A protein surface that mixes aromatic rings, small aliphatic groups and charged side chains poses a chemical problem: a binder must bury nonpolar area without stranding polar groups away from water. The site considered here was such a surface, formed by helices and loops of a bacterial 3-oxoacyl-(acyl-carrier-protein) reductase, and the binder was a nanobody.

Target sequence: MDQMVQYMKKLENKVALVTGASKGIGAAIAKKLATEGAAVVVNYGAAQADAEKVVAEIVNNGGKAIAIQADVSKAADVDRLFAEALSRYGSLDVLVNNAGIYEWAPIEAFTEESFHRQFNINVLGLILASKIAVNSFGEKGGSIINIGSVVSSATPAGSAVYTATKSAVDGITRVLSKELGPRNIRVNSINPGVVATEGSRAAGFVGSEFAEAMANETPLRRIGEPDDIAAVAAFLASDDSKWLTGELILASGGLR

Starting nanobody: EVQLVESGGGLVQAGGFLRLSCELRGSISGNYISAWFRQAPGKEREFVAGMDSKTYYGEFVKGRFTISRDNAKSTVYLQMSSLKPEDTAIYFCARISSLWALAFDAGPAYWGRGTQVTVSS

A model of the two together, with the target as the first chain:
């Protein structure tokens, strides 16, 4: 075996686009994919400064990244997002559908506005991005990684609309894996459990007795970190997962 | 129609005590976590305390604040002791649909209008 193979990164010469990548899980995925050798498009909605910090961190560590603004719920924005990504990097190999929002309420407090906000981003945005990505992948195929949620199996009270969007993502993952398999396009989901973010640390959630209760319900006895999810995304983006498609991988520390 | 009405706020010296009350007017179906949040000037709202069959506290109030309820009065309390100037905030009563909602940083199902607590040095 050529010793140069030991220095090849898993995602060398690949191009990845991560939606909603300015903070949290999306930012960690973008950084991890870049560390593994990918050129990364960091998509953001409104948080430009945060997205530029992600890009700066990647570039300062010797990686390649750009930030592109787009509202994934708008078809014209998604068209422009992919056109700009292809103009910069020439190809696309990995799409991570991470953009999403969550709003929780008991069924009595349901509103059509919350329904449409959540479905337009969590489901329509994912479909719009996936549609364009299929046309952007070359003959070698690609990898679509959908960020789902533990809620589609745990089904907690107060989450009816959010859980519905993530259950739809589970179904879409399986459907697209069958449709796109003949083109060597794999479609898998990562379904995170409870993951601590920069915002929840600043708000004092981490270290509270409430966080302890959630950790105690988790078999691995801790709240997750964004890097716990990013590692799985890098695996699913790489050829190490070439026999996986249509899988919903629960990355939750055993919380289900 | 559901309304949460806070009372008991005011000005207090550092080291002092204060008891906030939250009366539920109307009725709500299902199990909820009764909770208190606070918002200091220029900051985001943050979790203070919550209860269902157990009690839960934010990191910065653990050991100093106690949440309790009187179901006969449809009232939830926040007993605050050893108050510090950094406890100065508008305190909001809330109802959370589940522990999962708070873990996902989702908003409460119901909010009160808030009551001001000011702790002088």

All structures were computed, and every effect on binding reflects a prediction model's assessment of the interface, not a measurement. Residues are numbered sequentially along each chain, without an antibody numbering scheme. Each mutant was built on the baseline, the best design up to that point, and compared with it.

The mutation N31D, in CDR1, was predicted to leave binding essentially unchanged. Neither asparagine nor aspartate held a steady contact with the target, so the new charge had no evident partner. The starting design remained the baseline.

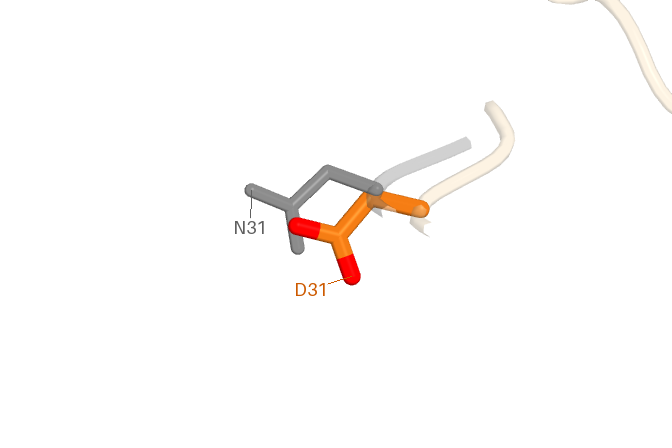
N31D, with no target residue near enough to draw; close-ups show the old side chain in gray, the new in orange and target residues in blue. Here and below, any dashes link polar atoms that lie close in one sampled model; the text goes by what most predictions agree on, which may be fewer bonds.

Together, E59D, S98A and L102N were predicted to destabilize the complex severely. Binder E59 in CDR2 had grazed target residues 206 to 208, while in CDR3, S98 had hydrogen-bonded to the backbone of target A157 and L102 had rested against target F210. The mutant could not be docked with confidence. Losing a hydroxyl or making a nonpolar contact polar might have hurt, but the effects could not be separated.

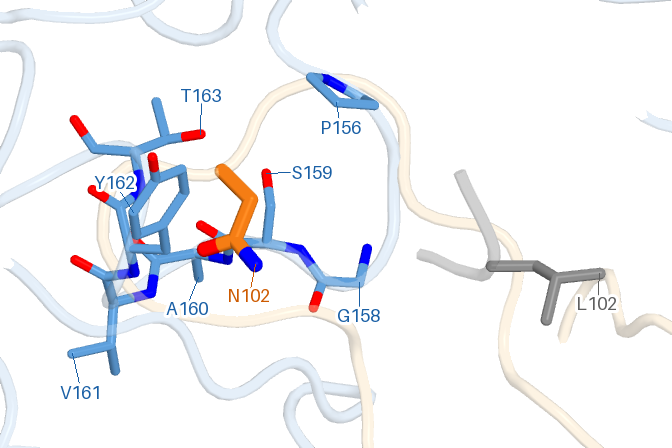
L102N laid onto the earlier pose, near target P156, G158, Y162 and T163.

N31H was predicted to improve binding, and this mutant became the baseline. Histidine made no steady target contact, just as asparagine and aspartate had made none, so the contacts did not explain the gain.

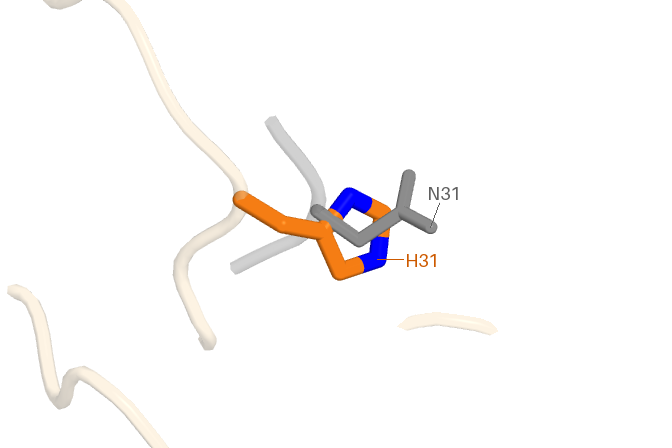
N31H, with no target residue close enough to show.

With W100F in CDR3, the nanobody was predicted to bind more weakly. Both rings lay against target W104, P156 and M214, and binder K62 gained a salt bridge to target E209. The smaller phenyl ring probably filled this nonpolar pocket less completely than the indole, so tryptophan stayed.

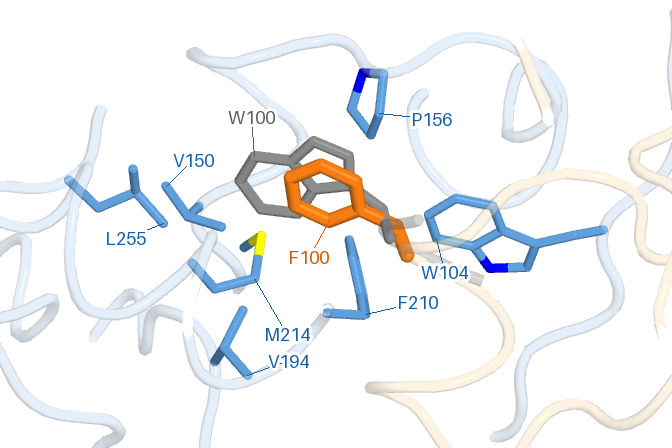
W100F among target W104, V150, P156, M214 and L255.

The mutant combining Y56R, Y57K and S98I was far inferior by the score. Binder Y56 had lain against target E209 and F210, Y57 had formed backbone hydrogen bonds with E209, and S98 had only brushed target W104 and A157. No reliable pose emerged. Positive charges might seem suited to a nearby glutamate, but they came at the expense of two aromatic rings, and no single mutation could be blamed.

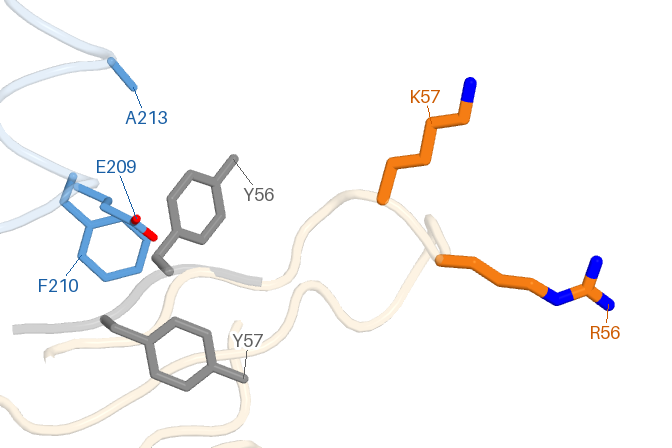
Y56R and Y57K laid onto the earlier pose, beside target E209, F210 and A213.

S97V, in CDR3, made no appreciable difference to predicted binding and was not kept. Serine had touched target A105, whereas valine also reached W104, P106 and G158. Elsewhere the K62 salt bridge to target E209 appeared, but binder E59 left target G207 and binder F104 lost a backbone hydrogen bond to target Y102. Gains and losses may have cancelled.

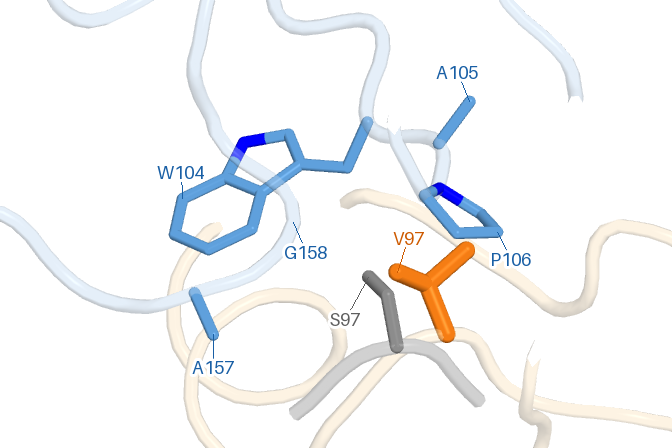
S97V near target W104, A105, P106 and G158.

Y56H was predicted to impair binding. Tyrosine had packed against target E209 and F210, which histidine scarcely reached. A smaller, more polar ring apparently covered this patch less well, and the baseline kept Y56.

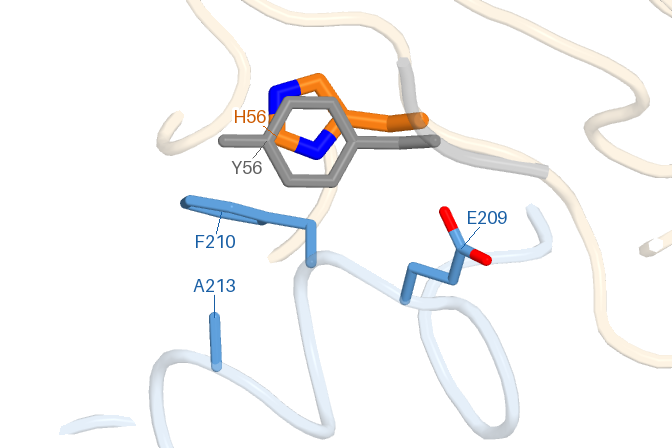
Y56H beside target E209, F210 and A213.

The CDR3 mutation D105F scored about level with the baseline and was set aside. Aspartate had contacted target G199, and phenylalanine added S200, A203 and F205. Meanwhile binder E44 lost touch with target A202, and K62 switched its salt bridge from target E212 to E209. A broader nonpolar contact thus brought no net predicted benefit.

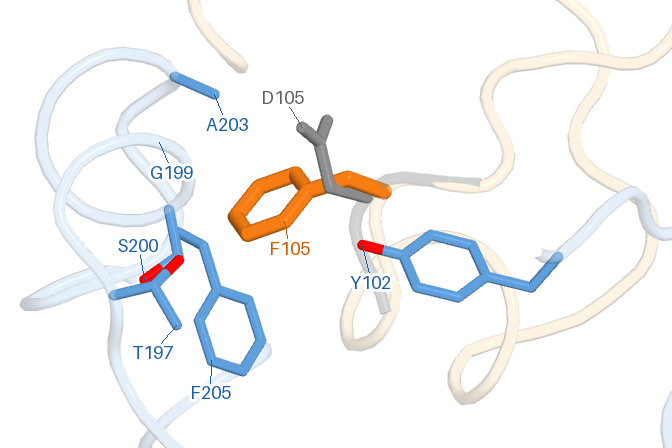
D105F near target G199, S200, A203 and F205.

A mutant carrying S29F, S97P and A101W was predicted to bind much more weakly. Binder S29, S97 and A101 had touched target E108, A105 and W104, respectively, and the model found no convincing arrangement for their replacements. Proline could have distorted CDR3, or the large rings could have crowded the interface, but these causes were not isolated.

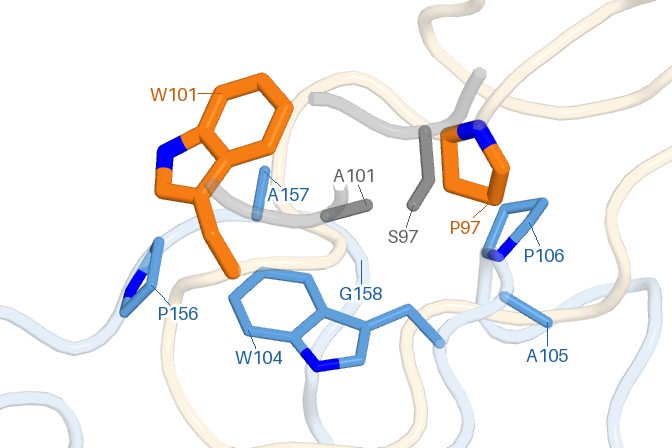
S97P and A101W laid onto the earlier pose, near target W104, A105, P106 and P156.

On its own, E59D was predicted to destabilize the complex. Glutamate had packed against target G207, while aspartate only skimmed G204, G207 and S208. Binder A109 gained a contact with target P106, but E44, F47 and Y57 lost packing against target A202, S208 and E209. Since the charge was unchanged, side-chain reach probably mattered, and E59 was retained.

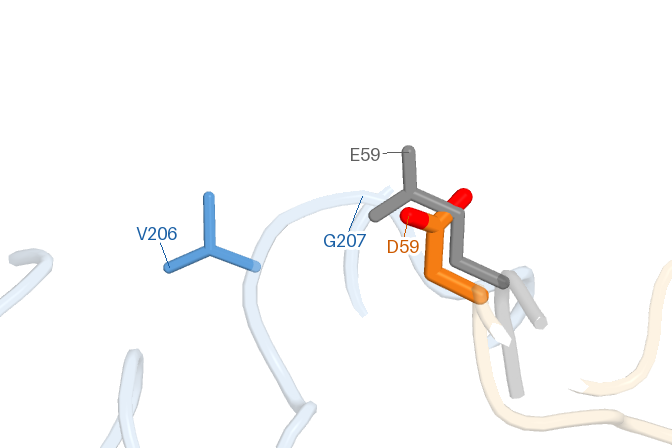
E59D next to target V206 and G207.

G30H, in CDR1, was inferior by the score and was dropped. Glycine had lightly touched target E108, and histidine found no steady partner. Binder D105 also lost its contact with target G199, and K62 traded target E212 for E209. Glycine may have allowed a backbone shape less accessible to histidine.

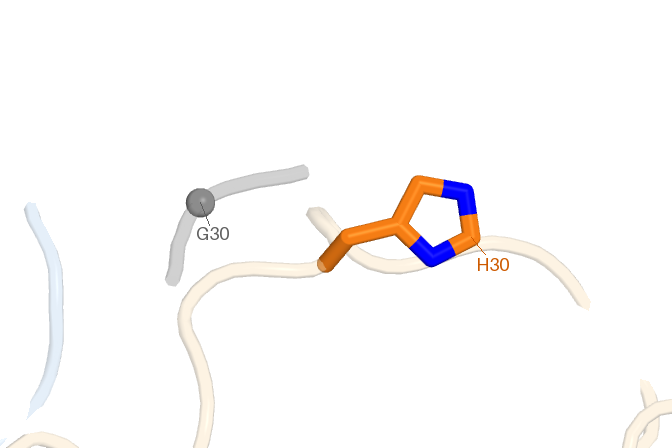
G30H, with the old binder laid onto the new pose and no target residue near enough to draw.

The combination of S29D, L102I and A103W was predicted to stabilize the complex, and all three mutations entered the baseline. Binder position 29 still touched target E108, and isoleucine at 102 contacted target F210 as well as F205. Alanine at 103 had met only target V194 and F205, but tryptophan extended to S200, V206, A211 and I223. Framework residues F37 and F47 also gained contact with target F205, although binder E59, K62 and S97 lost interactions. The indole plausibly filled a largely nonpolar hollow, but the credit belonged to the set as a whole.

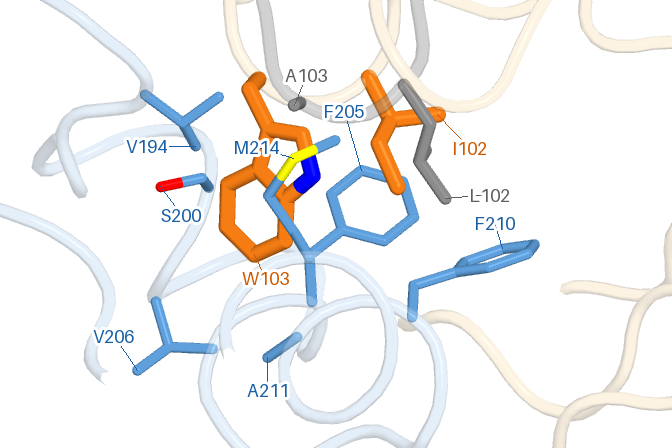
A103W and L102I among target V194, S200, F205, V206, F210 and A211.

Predicted binding held about steady with S98G, which was not adopted. Serine had been at the edge of contact with target W104 and A157, and glycine made no steady contact. The hydroxyl seemed to contribute little in this baseline.

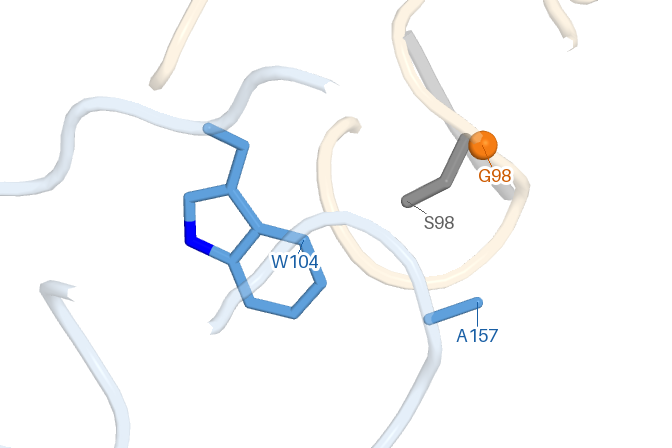
S98G near target W104 and A157.

S97P, W100M and W103E together were predicted to impair binding drastically. Binder S97 had touched target W104, W100 had occupied the pocket around target V150, P156 and M214, and W103 the hollow around target V194, F205 and I223. No trustworthy pose remained. Removing both indoles and putting a carboxylate at a nonpolar position was a likely cause, although the proline could also have contributed.

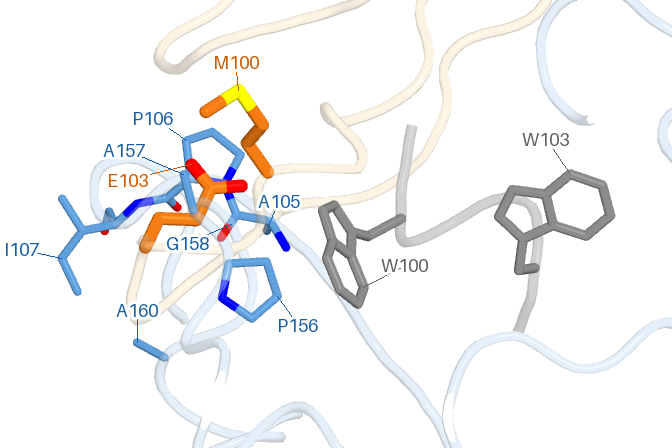
W103E and W100M laid onto the earlier pose, near target A105, P106, P156 and A157.

The L99A mutant was predicted to bind more tightly and became the baseline. Alanine preserved leucine's contact with target F210, while binder I33 gained a contact with the same ring and E59 returned to target G207. Trimming this CDR3 side chain may have let its neighbors settle closer.

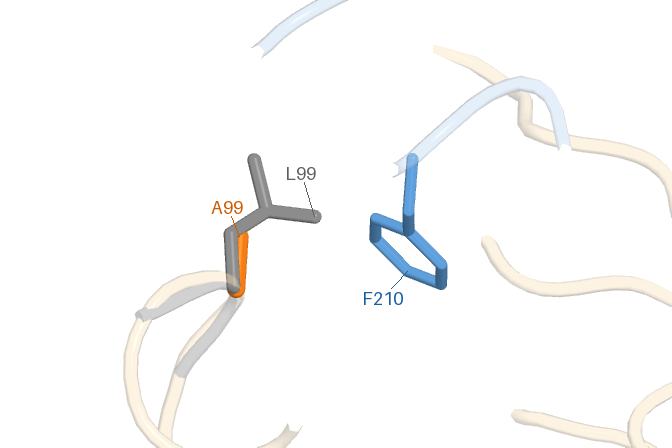
L99A beside target F210.

For F104K, the prediction was weaker binding, and phenylalanine was kept. The binder's ring had nestled against target Y102, W104 and Y162, of which lysine retained only Y102. A new contact between binder S98 and target W104 did not compensate. A flexible, charged chain probably suited this aromatic cluster poorly.

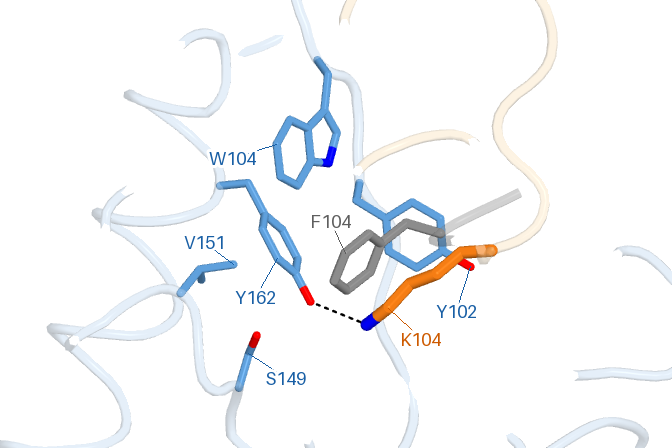
F104K near target Y102, W104, V151 and Y162.

The best design overall carried S29D, N31H, L99A, L102I and A103W. It was far superior to the starting nanobody by the score, and its interface was modelled with confidence.

Final nanobody: EVQLVESGGGLVQAGGFLRLSCELRGSIDGHYISAWFRQAPGKEREFVAGMDSKTYYGEFVKGRFTISRDNAKSTVYLQMSSLKPEDTAIYFCARISSAWAIWFDAGPAYWGRGTQVTVSS

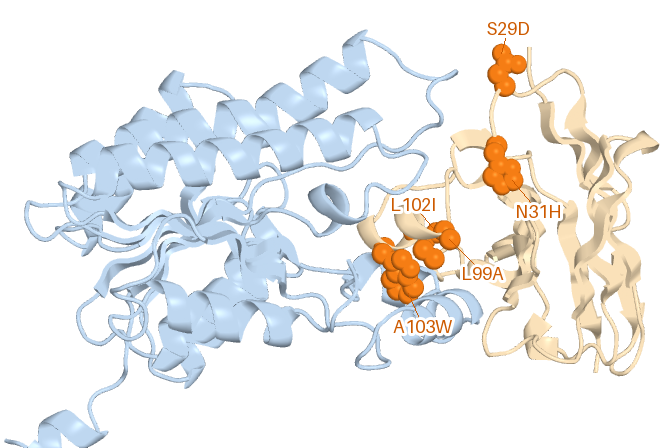
The final complex, with the target in pale blue, the binder in pale orange and the side chains that differ from the start as orange spheres.

For this target, the predictions favored an interface carried by large aromatic side chains in CDR3. Binder position 100 preferred tryptophan against target W104, P156 and M214, and position 104 preferred phenylalanine against the target's aromatic cluster. Tryptophan at 103 and isoleucine at 102 covered the region around target F205, though they were favored only as part of a combination. Position 99, facing target F210, did better with a small alanine. In CDR2, the model favored tyrosine at 56 and the reach of glutamate at 59, with Y57 supplying backbone hydrogen bonds to target E209. Histidine was favored at 31 for reasons the contacts did not reveal.

The predictions argued against shrinking the rings at binder positions 56 and 100, placing lysine at 104, shortening E59 or replacing G30 with histidine. Combinations that put polar or charged groups at nonpolar contacts, or proline at 97, also fared badly. Extra nonpolar contact at 97 or 105 brought no predicted gain, so a good fit appeared to matter more than simply touching more of the target.